A loop aspartate stands out as the only acidic residue in this site on serine O-acetyltransferase from Arthrobacter, a surface that also takes in helices and strands. The binder is a 91-residue minibinder. All structures and binding outcomes below come from computation, and none has been measured.

Target sequence: MGRPHIQLILVLFRLAQQNRRKHGIVYRALDPFFSLAYRLPSLFLCGIDIPVSTRIGPRLSIHHGLGVVVNAKTVIGSDVTIRQGVTLGNKAGGAAPVLGDAVEIGASALVIGAVEIGSQAVVGAGAVVTKSVRSCATVVGNPARELRREDTRRISEQSDKRE

Starting binder: MSESERSQARMMMMMRLSNFSALLVFPKVMKAKSEKEAKRLIKDYLRRMIKRVEEQGFPEPFFEDIVKHQIKRKARHLLEFYLFFRFLRRR

Predicted starting complex, target first:
Amino acid sequence: MGRPHIQLILVLFRLAQQNRRKHGIVYRALDPFFSLAYRLPSLFLCGIDIPVSTRIGPRLSIHHGLGVVVNAKTVIGSDVTIRQGVTLGNKAGGAAPVLGDAVEIGASALVIGAVEIGSQAVVGAGAVVTKSVRSCATVVGNPARELRREDTRRISEQSDKRE
Amino acid sequence: MSESERSQARMMMMMRLSNFSALLVFPKVMKAKSEKEAKRLIKDYLRRMIKRVEEQGFPEPFFEDIVKHQIKRKARHLLEFYLFFRFLRRR
Repeated sequence: MGRPHIQLILVLFRLAQQNRRKHGIVYRALDPFFSLAYRLPSLFLCGIDIPVSTRIGPRLSIHHGLGVVVNAKTVIGSDVTIRQGVTLGNKAGGAAPVLGDAVEIGASALVIGAVEIGSQAVVGAGAVVTKSVRSCATVVGNPARELRREDTRRISEQSDKRE
Repeated sequence: MSESERSQARMMMMMRLSNFSALLVFPKVMKAKSEKEAKRLIKDYLRRMIKRVEEQGFPEPFFEDIVKHQIKRKARHLLEFYLFFRFLRRR
């Protein structure tokens, strides 16, 4: 989980999103106010550029936040972790990435284009992803390539021998 | 932890500088007397930041393009904020 100011920014994001989804002239008149209340602190306090319209599942975690840019057409599942400097973007006006649940995106990683990042996949720090990533895979490098041998070890820090 | 890591660090540095520079320009843009003046200030910000990115000499052009794209997004946000505040003033 991130710092308190990032938690506040995410709350403001959800409030702005909720207002935008409501019907009626009052809610439409309030939309610029909610959008401003979210975008000013997110852009200038946290360095986070995530449009209000972005479809993001619950429990998004952003670590440090600075330089995070997400295209509005991106779809993000539940329990996703994003670190600083991450870009989730489209190619030249095309479709944007779709991230499954429990995806981890390492610092400064770039996920570009109409790609699917499968649930529980790990995108290593600095990876440049331009092709879809299967569920539970770990990818690294530029261009990003799947790690075969060690893909289970990164998952297990918290899951060792609970018995 | 190699040339790719150095390019990422350079990218992060430029993003931080871009954000800080946008903060300095923000009040000037909001005080602009006309849309033309606001656009001029924003274009000046854009030119200065693009020039600095090009001066960094990214070995991987892809990182340079991404940083330039983000700077252009900040410039667009500055204009959006100006138009919003102007709308509030007009009634």

The first mutant is M12D, in helix 1 of the binder. The starting design has no reliable placement on the target, so M12 has no partners to report. Computed binding stays about level, and the start remains the running best. D12 is modelled with a hydrogen bond to target S108, which is apparently too little to make a difference.

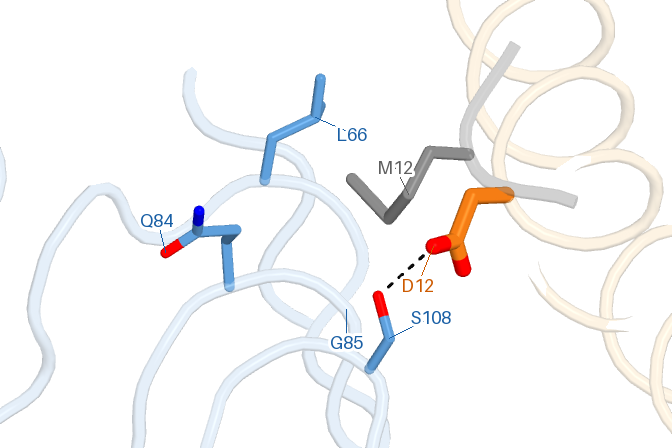
M12D near target L66, Q84, G85 and S108, with the old side chain gray, the new one orange and target residues blue. The close-ups each come from a single predicted structure, whose polar contacts are dashed; only those that persist from model to model count as bonds in the text.

Next is L23R, also in helix 1, where the leucine likewise has no assignable contacts. This mutant outperforms the start in silico and becomes the running best. R23 lies against target F44 and hydrogen bonds to its backbone. Arginine probably suits the spot because its long stem can cover a hydrophobic residue while its tip reaches a backbone carbonyl.

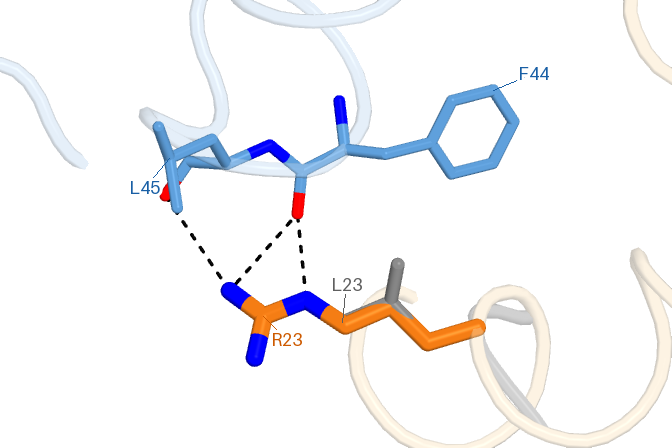
L23R beside target F44 and L45.

F62Y adds a hydroxyl to a helix 3 ring that rests on target L110 and V128. Computed binding goes up, and the replacement is kept. Y62 now meets target K91 and I112 in a shifted pose. Binder E3, R10 and M11 gain contacts, while R16, R23 and I66 lose some. A more polar ring may prefer the lysine's neighborhood, though the benefit could lie in the wider rearrangement.

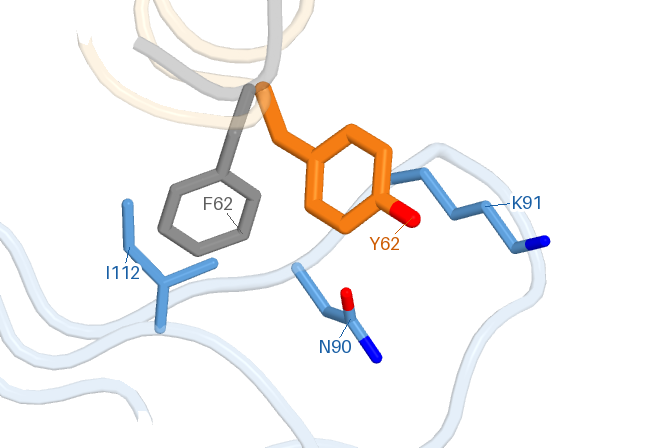
F62Y with target N90, K91 and I112, the old binder laid onto the new pose.

R73L puts a leucine in helix 3 where arginine forms a salt bridge with target D49. Computed binding goes down sharply, so R73 stays. L73 touches target L43 and D49, and the binder moves, trading one set of helix 1 contacts for another. The likely cost is that the aspartate loses its counter-charge and is covered by a side chain that cannot hydrogen bond to it.

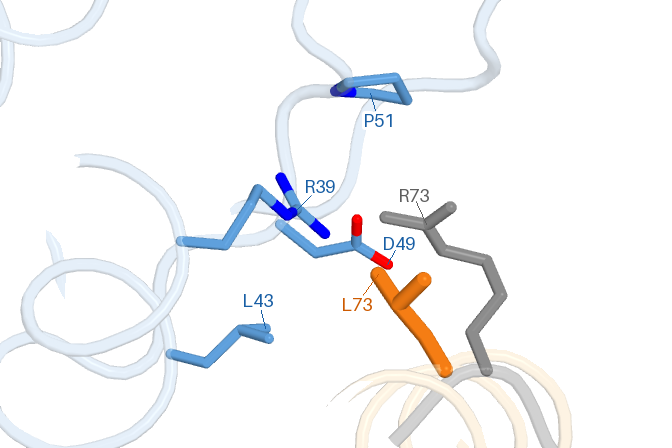
R73L among target R39, L43, D49 and P51.

S4R/M11F/D65H changes helices 1 and 3 together. Binder S4 and D65 have no consistent partners, while M11 sits against target Q84, G85 and S108. The mutant is expected to be a stronger binder, and all three replacements carry forward. In another shifted pose, R4 reaches target N142 and P143, F11 covers L110, and H65 meets K91 and A92. Binder Q8 also picks up contacts. Recruiting idle positions plausibly helps, but no single replacement can be credited.

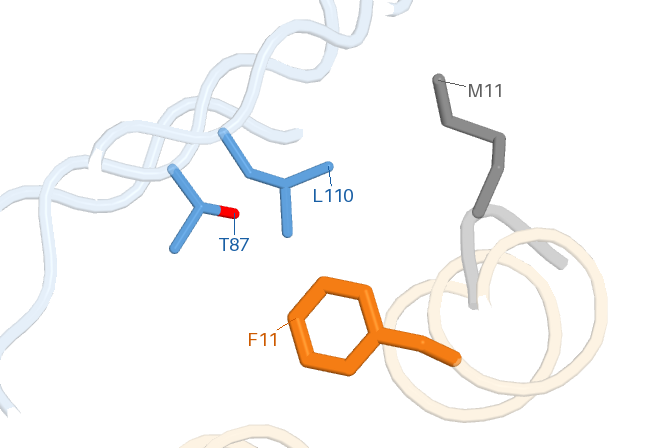
M11F with target T87 and L110, the old binder superimposed on the new pose.

Y62D swaps the ring touching target K91, I112 and T130 for a short acid. Computed binding is essentially unchanged, and the running best keeps Y62. D62 still contacts K91 and I112, though not T130. Perhaps a negative charge near the lysine offsets the smaller surface. In this pose, at least, the position does not seem to require a ring.

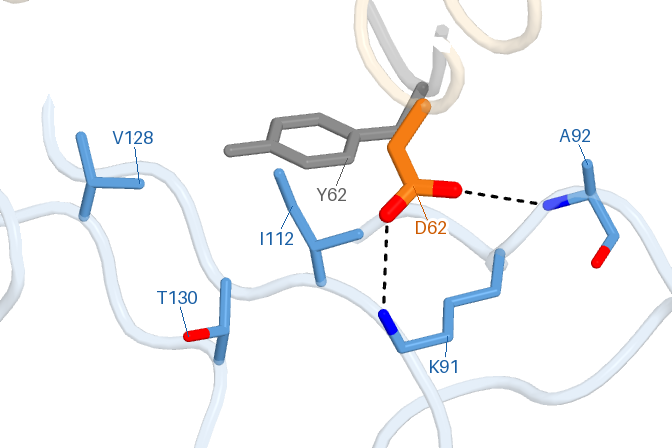
Y62D near target K91, A92, I112, V128 and T130.

In Q8Y/H69Q, the outgoing Q8 touches target L110 and V128 and hydrogen bonds to N142 and the G126 backbone, whereas binder H69 has no regular contact. The pair outperforms the running best in silico and takes its place. Y8 retains L110 and V128 and bonds to the target's S108 backbone, while Q69 bonds to target N90. A broad ring with a polar tip seems well matched to hydrophobic residues bordered by exposed backbone, although either replacement could be responsible.

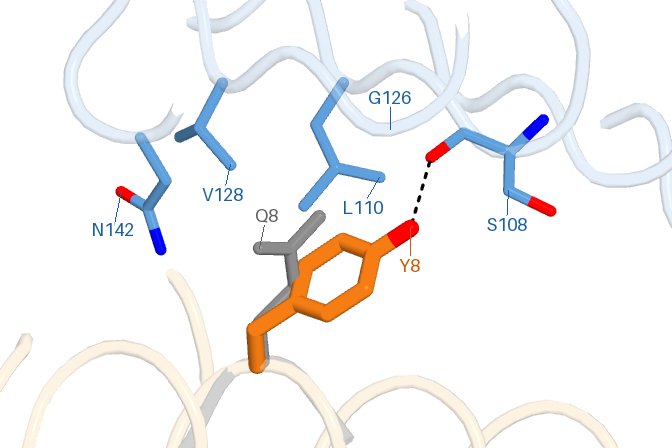
Q8Y with target S108, L110, G126, V128 and N142.

S7D/H77A alters a helix 1 serine with no steady partner and a helix 3 histidine that leans on target R39 and hydrogen bonds to it. The mutant performs about equally in silico and is not kept. D7 remains unengaged, and A77 touches target F44. The bond to R39 is gone, but new contacts from binder R4, R23 and Q70 may compensate.

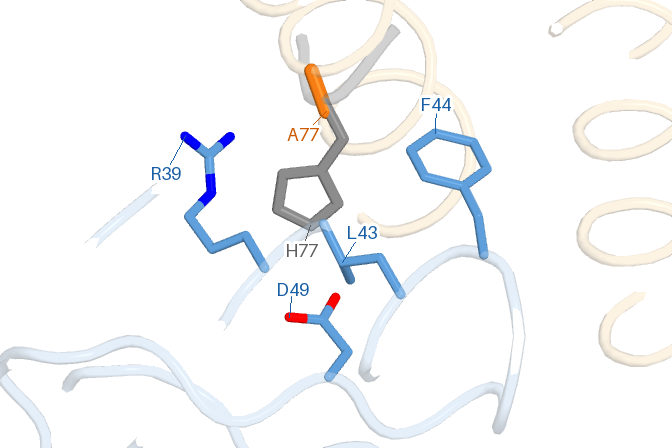
H77A near target R39, L43, F44 and D49.

N19K/R73F/F81L comes next. Binder N19 only grazes target L43, R73 pairs with D49 while lying near the like-charged R39, and F81 spreads over L36, R39, L40 and L43. This is expected to be a much weaker binder and is discarded. It has no dependable pose, so there are no new contacts to read. Losing the salt bridge is a reasonable suspect given R73L, but the smaller side chain at 81 or the new lysine may contribute.

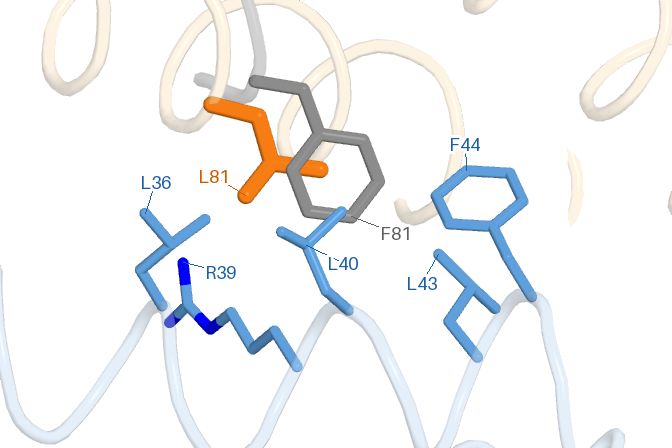
F81L with target L36, R39, L40, L43 and F44.

N19R/I71A/K74Y acts on lightly engaged positions: binder N19 and K74 just brush target L43, and I71 has no lasting contact. Computed binding goes up, making this the running best. R19 reaches target L66, Y74 settles against L43 and F44, and A71 stays out of the interface. Tyrosine probably covers that hydrophobic helix better than lysine, and arginine offers more reach than asparagine, but their effects cannot be separated.

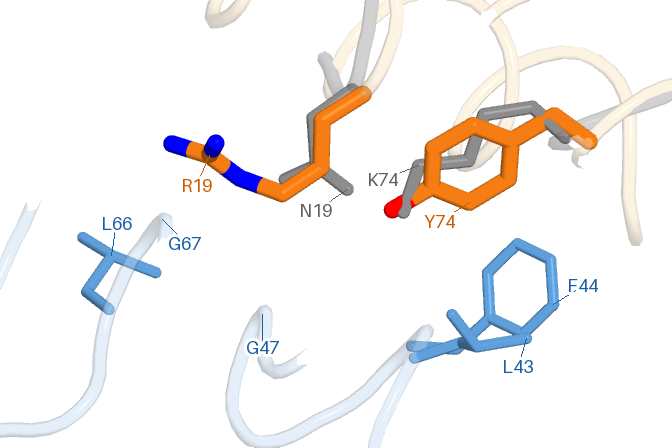
K74Y and N19R with target L43, F44, G47, L66 and G67.

H77E places an acid where histidine hydrogen bonds to target R39 and lies against R39 and L43. Computed binding holds steady, so H77 remains. E77 keeps both neighbors and forms a salt bridge with R39. An added charge pair need not pay off, possibly because glutamate is costly to pull from water and binder E80 already pairs with that arginine.

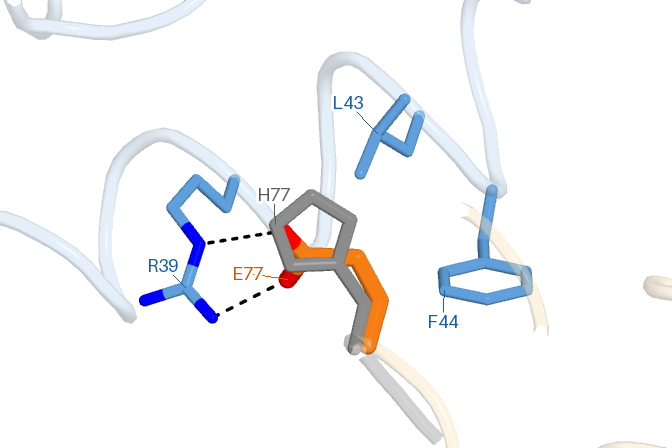
H77E beside target R39, L43 and F44.

For F26G/I66L/R73E, the old contacts are binder F26 on target L40 and F44, I66 on I112, and R73 on P51 along with its bridge to D49. The mutant underperforms by a wide margin in silico and is dropped. G26 has no stable contact, L66 touches target G89 and I112, and E73 puts a negative charge beside D49. The bridge from binder E80 to target R39 also disappears. Charge repulsion is a likely cause, perhaps compounded by exchanging an aromatic ring for glycine, which tends to loosen helices.

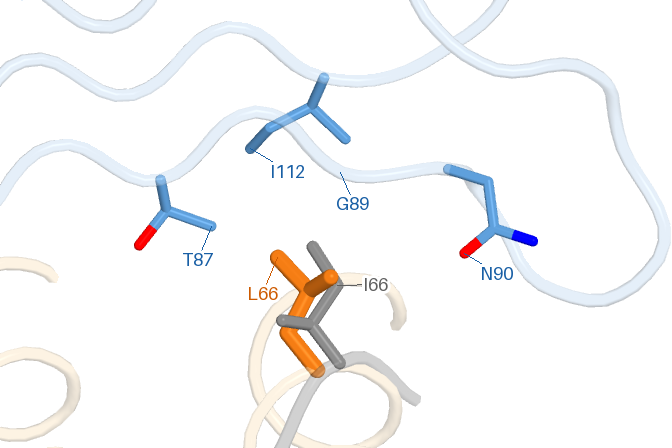
I66L with target T87, G89, N90 and I112.

F63Y adds a hydroxyl to the helix 3 phenylalanine that contacts target L110 and I112. Predicted binding is much the same, and F63 is retained. Y63 stays on L110 but no longer touches I112, which suggests the position tolerates a hydroxyl without having a use for it.

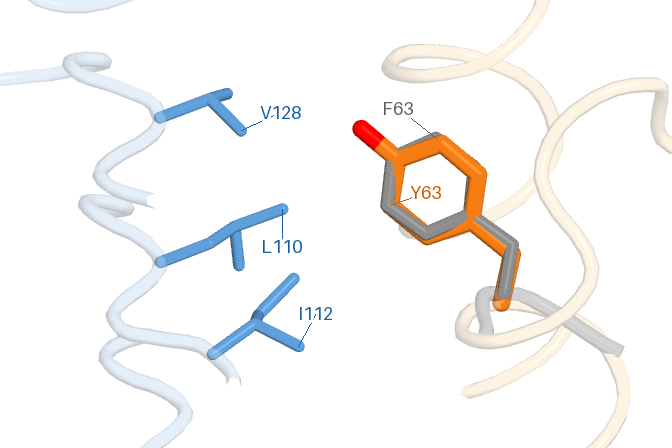
F63Y near target L110, I112 and V128.

Y8H/R73A replaces the tyrosine that engages target L110, V128 and the S108 backbone, plus the arginine that engages D49 and P51. Computed binding goes down steeply, and neither replacement is kept. Neither H8 nor A73 holds a steady contact, and binder R4, M12 and M15 lose interactions too. The shorter side chains probably weaken the hold of both helices at once. This fits the other losses of R73, leaving the share due to Y8H unknown.

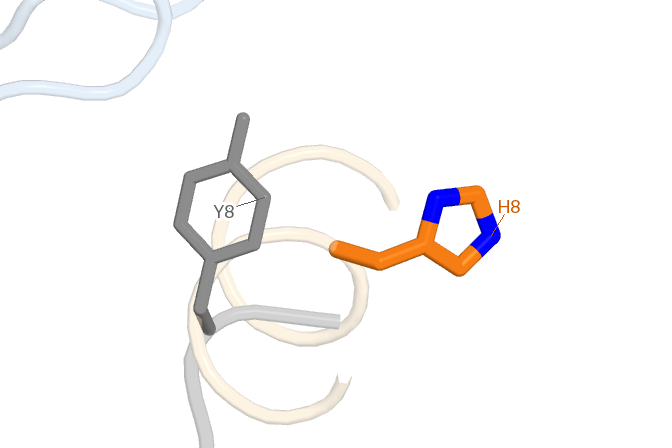
Y8H with the old binder laid onto the new pose and no target residue near enough to draw.

R19H/H77Q/F81M starts from binder R19 on target L66, H77 on R39 and L43, and F81 on L36, R39, L40 and F44. It roughly ties in silico, leaving the running best as it is. H19 hydrogen bonds to the target's L43 backbone and touches F44 and G47. Q77 preserves the bond to R39 and adds F44, while M81 keeps the ring's partners except L40. These look like workable substitutes, although gains and losses could be cancelling.

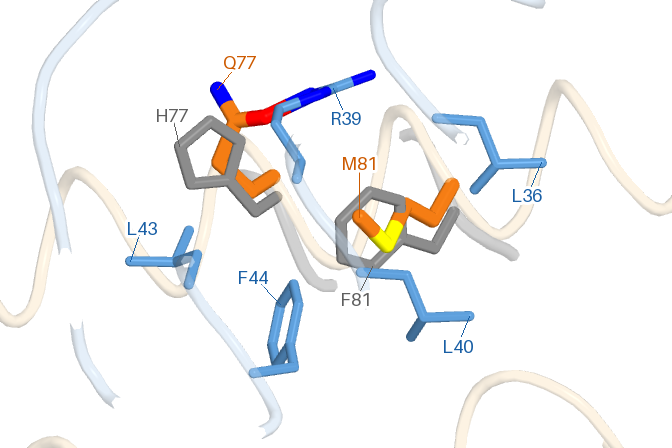
F81M and H77Q with target L36, R39, L40, L43 and F44.

R23K/L78F changes two binder residues that rest on target F44, with R23 also bonding to its backbone. Computed binding shows no clear change, and the mutant is set aside. K23 and F78 both remain on F44, but the hydrogen bond is lost. That bond may matter less than having a long, basic side chain at 23, unless the larger ring at 78 makes up for it.

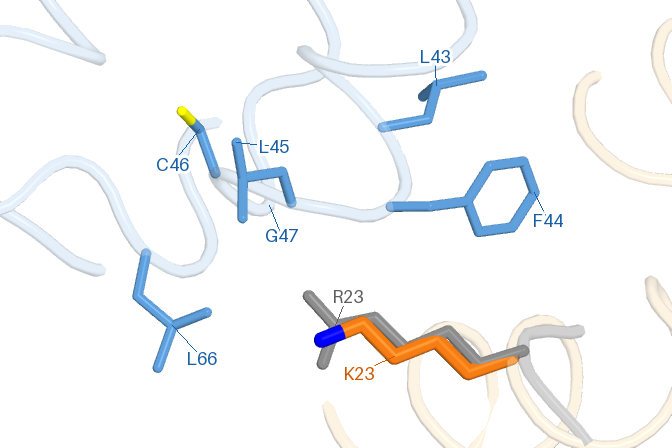
R23K near target L43, F44, L45, C46, G47 and L66.

The best design overall is the running best reached with N19R/I71A/K74Y. It carries S4R/Q8Y/M11F/N19R/L23R/F62Y/D65H/H69Q/I71A/K74Y, has a confidently predicted interface, and is expected to be a far stronger binder than the start.

Final binder: MSERERSYARFMMMMRLSRFSARLVFPKVMKAKSEKEAKRLIKDYLRRMIKRVEEQGFPEPYFEHIVKQQAKRYARHLLEFYLFFRFLRRR

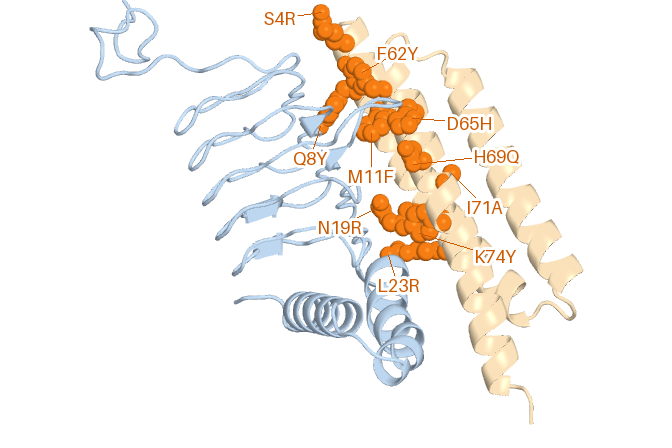
The whole final complex, with the target pale blue, the binder pale orange and side chains that differ from the start as orange spheres.

The predictions most clearly favor arginine at binder position 73, opposite target D49. Every mutant lacking it fares far worse, although only R73L tests that position alone. On one side of this pair, they favor hydrophobic cover for the target's helical surface from P32 to F44, supplied by binder F26, Y74, L78, F81, F84 and F85, with a long basic residue at 23. On the other, binder Y8, F11, F63 and I66 cover the patch formed by target L110, I112 and V128, while R4, R19, Y62 and H65 reach the surrounding loops. Side chains that combine a broad surface with a polar group recur among the retained replacements, though most arrived in groups.

There appears to be latitude at binder position 77, and room for aspartate at 62 or tyrosine at 63, with no predicted gain. What the predictions argue against is a hydrophobic, tiny or acidic residue at 73 and, less certainly, cutting down the aromatic side chains at 8 and 26.